User: The target is Glutaredoxin-C1 from Arabidopsis thaliana: MGSMFSGNRMSKEEMEVVVNKAKEIVSAYPVVVFSKTYCGYCQRVKQLLTQLGATFKVLELDEMSDGGEIQSALSEWTGQTTVPNVFIKGNHIGGCDRVMETNKQGKLVPLLTEAGAIADNSSQL

The starting antibody Fv, numbered sequentially along each chain: VH: EVQLVESGGGLVKPGGSLKLSCAASGFTFDFGWMSWVRQTPEKRLEWVAMIIYVDDKKYYPDSVKGRFTISRDNAKNTLYLQMSSLRSEDTAMYYCARLDGYSNFEYWGQGTLVTVSS VL: DIQMTQSPASQSASLGESVTITCLASQTILGELAWYQQKPGKSPQLLIYAADNLEDGVPSRFSGSGSGTKFSFKISSLQAEDFVSYYCQQTHKLPFTFGGGTKLEIK

Model: All structures and outcomes here are model predictions, not experimental measurements.

User: What do heavy G101V and light Q27N do?

Model: The variant ranks far lower than the starting template. In CDR-H3, G101 makes a backbone hydrogen bond with target Y41, while light Q27 only grazes target N8. Valine may crowd that close approach, but the variant cannot be placed reliably, so the cause is uncertain.

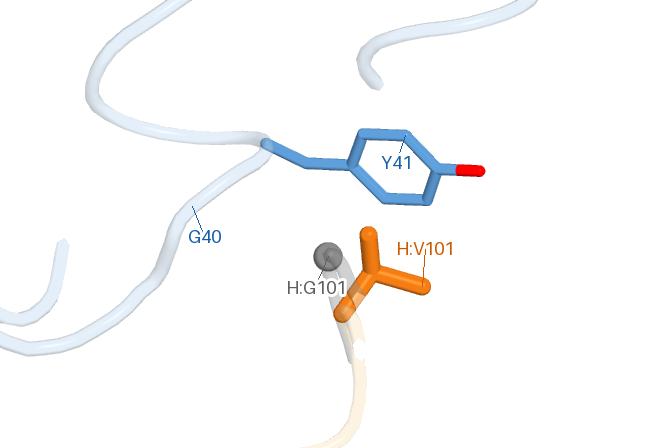
Heavy G101V beside target G40 and Y41, with old side chains gray, new ones orange and the target blue. In every panel, a dashed line is a polar contact in that particular model; a bond that most other predictions lack is treated as absent in the text.

User: What about heavy D30T and W33N, in CDR-H1?

Model: Predicted affinity rises, making this the template. W33 lies against target C39, G40 and Q43 and hydrogen-bonds to the Y38 backbone. The smaller, polar N33 bonds to Q43 instead, and heavy Y53 gains a hydrogen bond to target Q47. Position 30 has no lasting contact either way, though its lost charge could also matter.

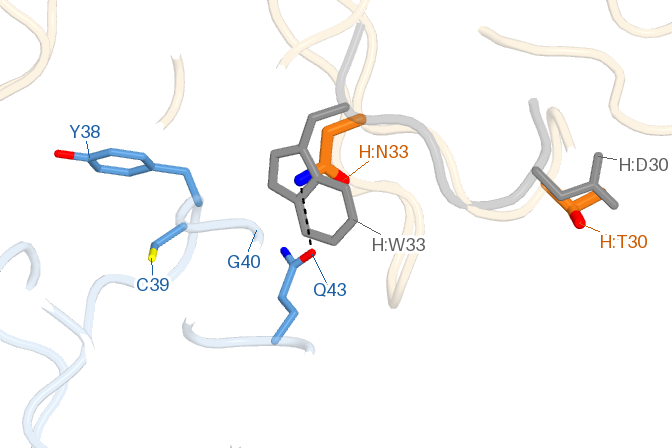
Heavy W33N and D30T, with target Y38, C39, G40 and Q43.

User: And heavy Y102I with light E32D?

Model: This scores far below the template. Isoleucine still rests against target Y41, as tyrosine does. In CDR-L1, aspartate keeps the salt bridge to target K36 but loses the hydrogen bond to Q71, perhaps because it is one carbon shorter.

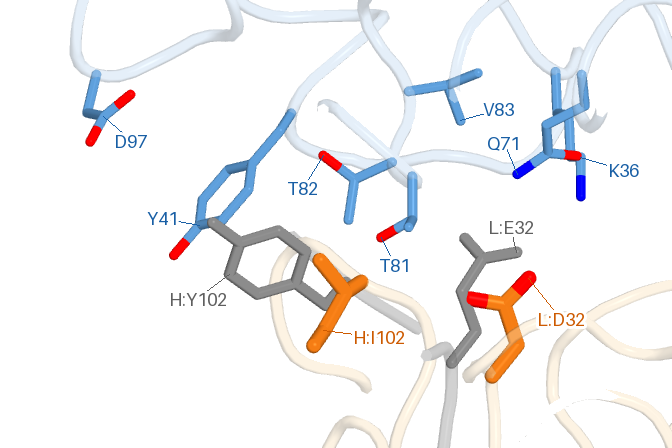
Light E32D and heavy Y102I, with target K36, Y41 and Q71.

User: How do light L30Y and K93L fare?

Model: The modelled interaction gets much weaker. In CDR-L1, tyrosine keeps leucine's contacts with target Q71 and S72, adds T81 and bonds to the G68 backbone. Light H92 gains a hydrogen bond to target K36, and position 93 stays marginal. These added contacts do not explain the drop.

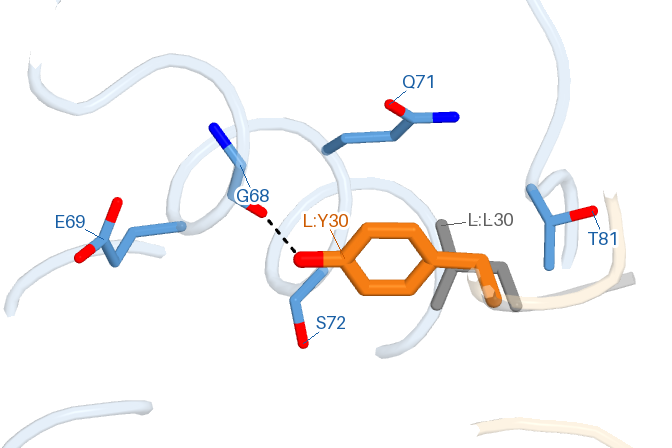
Light L30Y near target G68, Q71, S72 and T81.

User: What about light L30F with E32D?

Model: By the model, it is much less likely to bind. Phenylalanine adds contact with target G68 and light H92 gains a bond to K36, but D32 again misses Q71. Heavy Y59 loses its contact with target Y38, and heavy G101 its bond to G40, suggesting a shift across the interface.

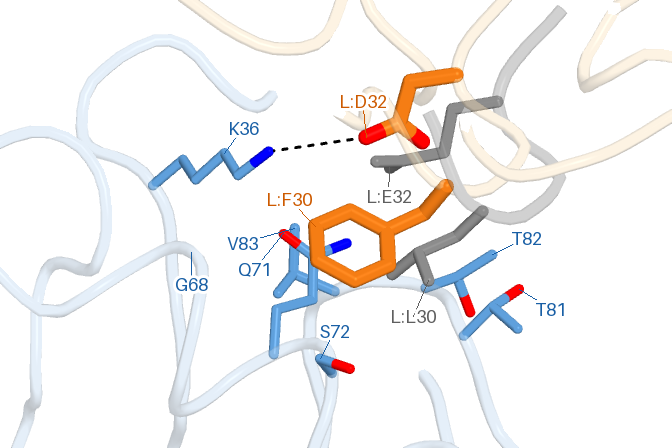
Light L30F and E32D, with target K36, G68, Q71 and S72.

User: And heavy K57R with Y102S?

Model: The pair ranks higher and becomes the template. In CDR-H2, arginine keeps lysine's salt bridge to target E63, and its broader charged group may suit that site. Serine still touches target Y41, so a ring seems unnecessary there. The contacts do not reveal which substitution helps.

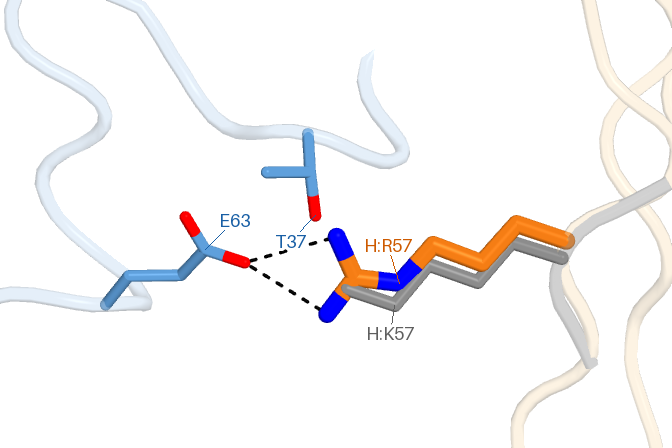
Heavy K57R near target T37 and E63.

User: What happens with heavy N33P and light F96L?

Model: Predicted affinity falls sharply. Proline sits against target G40 but cannot make asparagine's hydrogen bond to Q43. In CDR-L3, leucine loses phenylalanine's contact with target Y38. Heavy S103 and light T91 and K93 gain contacts with Y38, apparently without compensating.

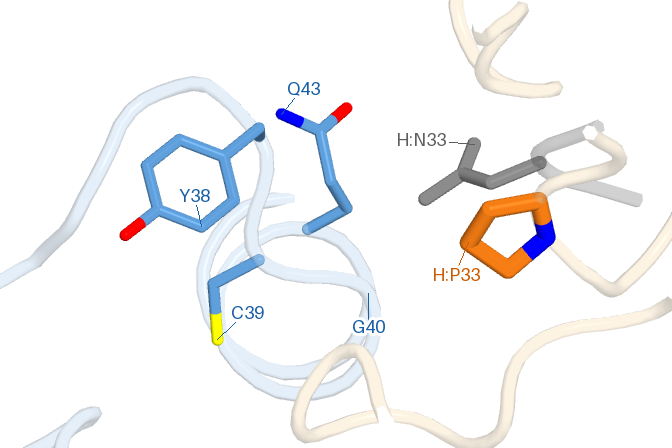
Heavy N33P beside target Y38, C39, G40 and Q43.

User: How about heavy G101K and light T91R?

Model: The variant scores well below the template. Lysine keeps the backbone bond to target G40, loses the one to Y41 and brings positive charge near R44. Light R91 brushes target K36, another positive residue, and heavy N33 loses its bond to Q43. Repulsion plausibly contributes.

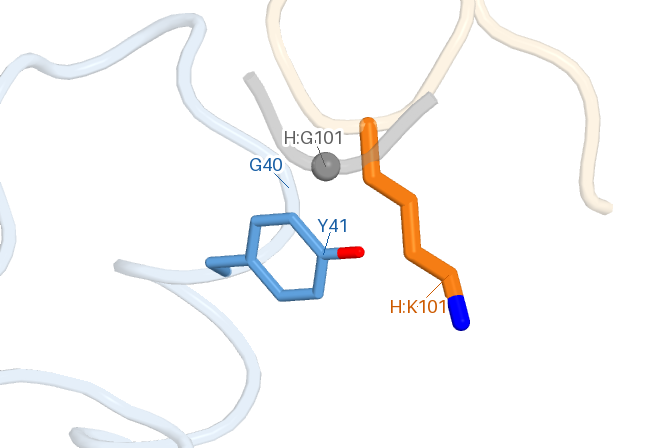
Heavy G101K beside target G40 and Y41.

User: And heavy Y59L with light T28H?

Model: The modelled interaction weakens. In CDR-H2, Y59 hydrogen-bonds to target T37 and leans on Y38, whereas leucine has no hydroxyl and scarcely reaches Y38. That loss may outweigh light H28's new backbone bond to target G7 and the contacts gained by heavy F31, V54 and S103.

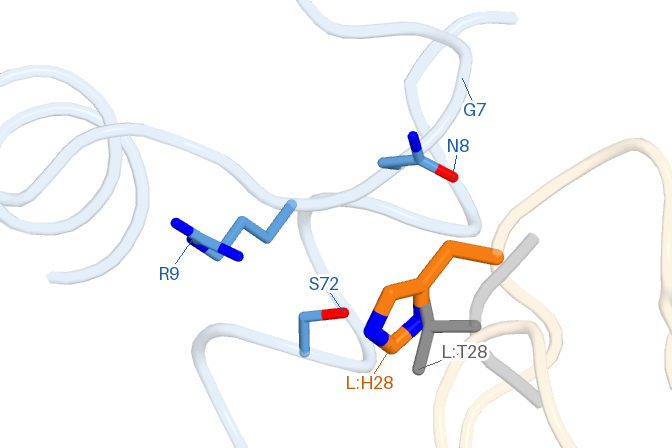
Light T28H near target G7, N8, R9 and S72.

User: What do heavy F31D and D55E do?

Model: They make binding more likely, by the model, and join the template. Neither original residue has a lasting contact, nor does E55. D31, in CDR-H1, just reaches target R44, so longer-range attraction may help. The contacts offer little else, and heavy N33 even loses its bond to target Q43.

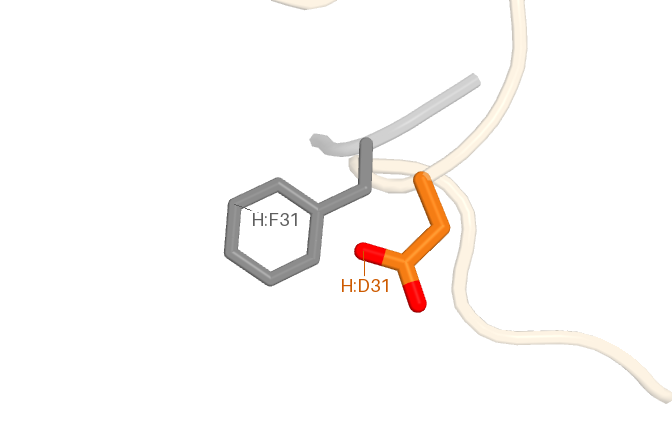
Heavy F31D, with no target residue close enough to be drawn.

User: What about heavy Y53R and G101P?

Model: This ranks lower than the template. In CDR-H2, arginine trades tyrosine's contact with target Q43 for a hydrogen bond to Q47. Proline nestles against target G40 and Y41 and keeps the backbone bond to G40, but loses the one to Y41. Either exchange could be costly.

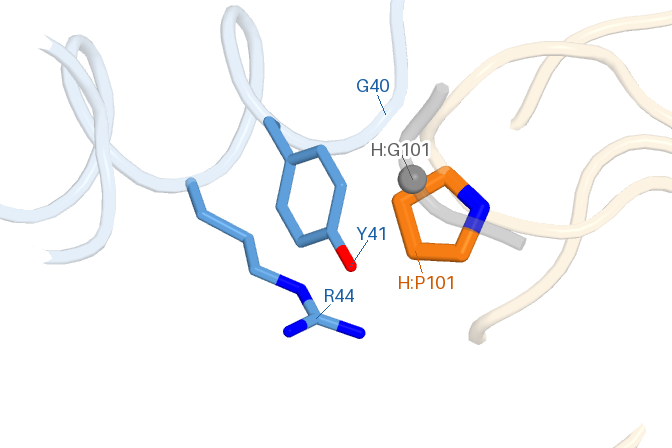
Heavy G101P near target G40, Y41 and R44.

User: And heavy M50W with R57Y?

Model: Predicted affinity falls steeply. Tryptophan touches target Y38, as methionine does, but neutral Y57 gives up arginine's salt bridge to E63 and its contact with T37. Heavy V54 also leaves target Q43. The lost charge pair is a likely cause, though tryptophan's bulk may contribute.

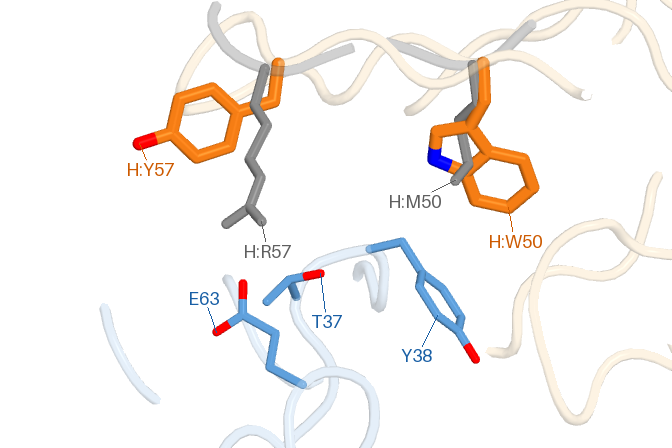
Heavy R57Y and M50W, with target T37, Y38 and E63.

User: How do heavy R57K and S102K compare?

Model: They score below the template. K57 keeps the salt bridge to target E63 but lacks arginine's contact with T37. K102 still touches target Y41, while adding positive charge to a loop near R44, which may be unfavorable.

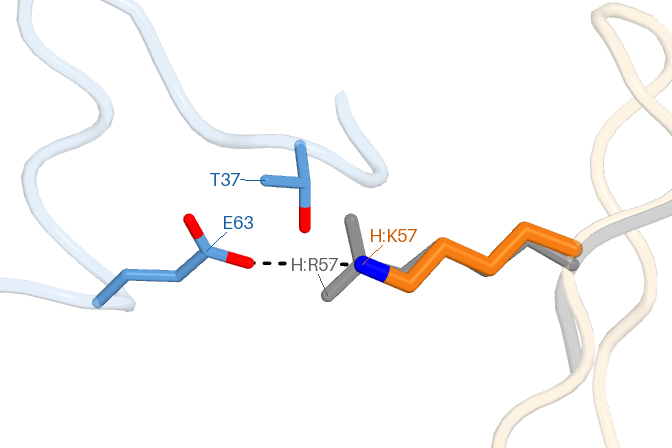
Heavy R57K near target T37 and E63.

User: What about heavy Y53G and light L30Q?

Model: The modelled interaction becomes far weaker. Glycine removes the ring lying against target Q43, and heavy V54 loses that contact too. Light Q30 keeps target Q71 and hydrogen-bonds to S72 but loses T81. Both substitutions remove nonpolar surface, which one hydrogen bond may not repay.

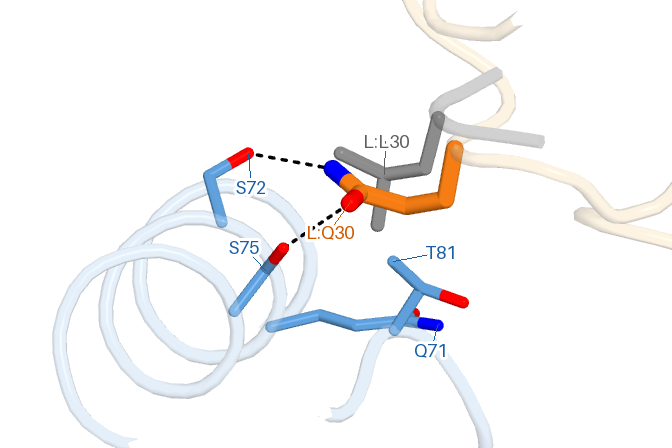
Light L30Q near target Q71, S72 and T81.

User: And heavy G101E with light F96L?

Model: The variant ranks much lower. Glutamate keeps both backbone bonds to target G40 and Y41 and adds a salt bridge to R44. However, light L96 and heavy Y59 lose contact with target Y38, while heavy S103 and light T91 gain it. Rearrangement around Y38 may be the cost, so glutamate's own effect is unclear.

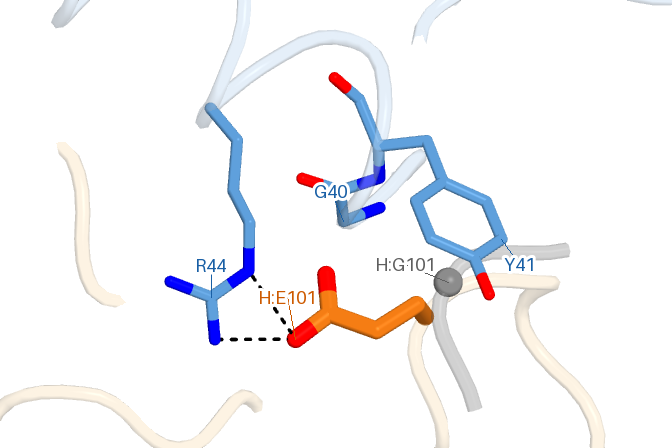
Heavy G101E beside target G40, Y41 and R44.

User: What do heavy R57K and light H92D do?

Model: Predicted affinity falls. Heavy K57 again lacks the contact with target T37. In CDR-L3, D92 keeps histidine's backbone bonds to target K36 and Y38 and adds a salt bridge to K36, while light T28 gains a backbone bond to G7. But light E32 loses its bonds to both K36 and Q71, so the two acids may compete.

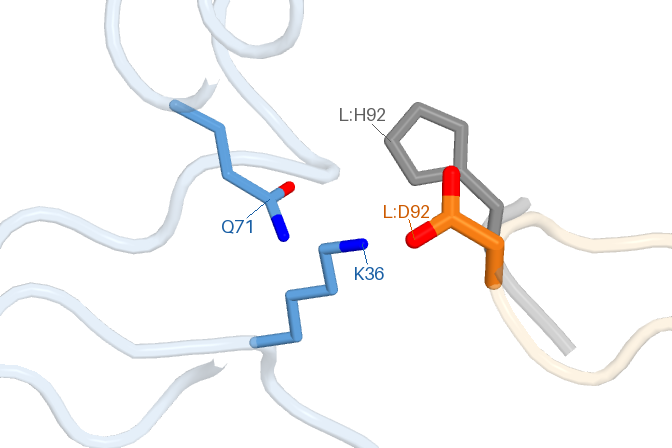
Light H92D near target K36 and Q71.

User: Which design comes out best, and what does this target want?

Model: The template carrying heavy D30T, F31D, W33N, D55E, K57R and Y102S ranks far higher than the start, with a confidently predicted interface: VH: EVQLVESGGGLVKPGGSLKLSCAASGFTFTDGNMSWVRQTPEKRLEWVAMIIYVEDRKYYPDSVKGRFTISRDNAKNTLYLQMSSLRSEDTAMYYCARLDGSSNFEYWGQGTLVTVSS VL: DIQMTQSPASQSASLGESVTITCLASQTILGELAWYQQKPGKSPQLLIYAADNLEDGVPSRFSGSGSGTKFSFKISSLQAEDFVSYYCQQTHKLPFTFGGGTKLEIK

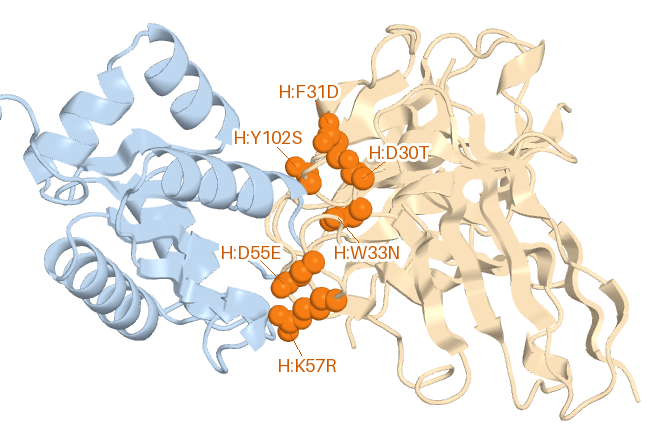
The final complex, target pale blue and binder pale orange, with changed side chains as orange spheres.

Substitutions came in pairs, so individual preferences are inferences. The predictions favor surrounding target Y38 with nonpolar and aromatic side chains: heavy M50, I52 and Y59, and light L94 and F96. Heavy N33 and light H92 add hydrogen bonds there, and Y59 bonds to target T37.

On either side, they favor matched charges with enough reach: arginine at heavy 57 for target E63 and T37, and glutamate at light 32 for K36 and Q71. Along the target helix, they favor glycine at heavy 101 against G40 and Y41, a small serine at heavy 102, and heavy Y53 and V54 against Q43. Leucine at light 30 suits target Q71, S72 and T81.

They disfavor shortening light E32 or F96, placing an aromatic ring at light 30, and adding positive charge near target R44 or K36. New bonds that come at the expense of established contacts generally do not improve predicted affinity.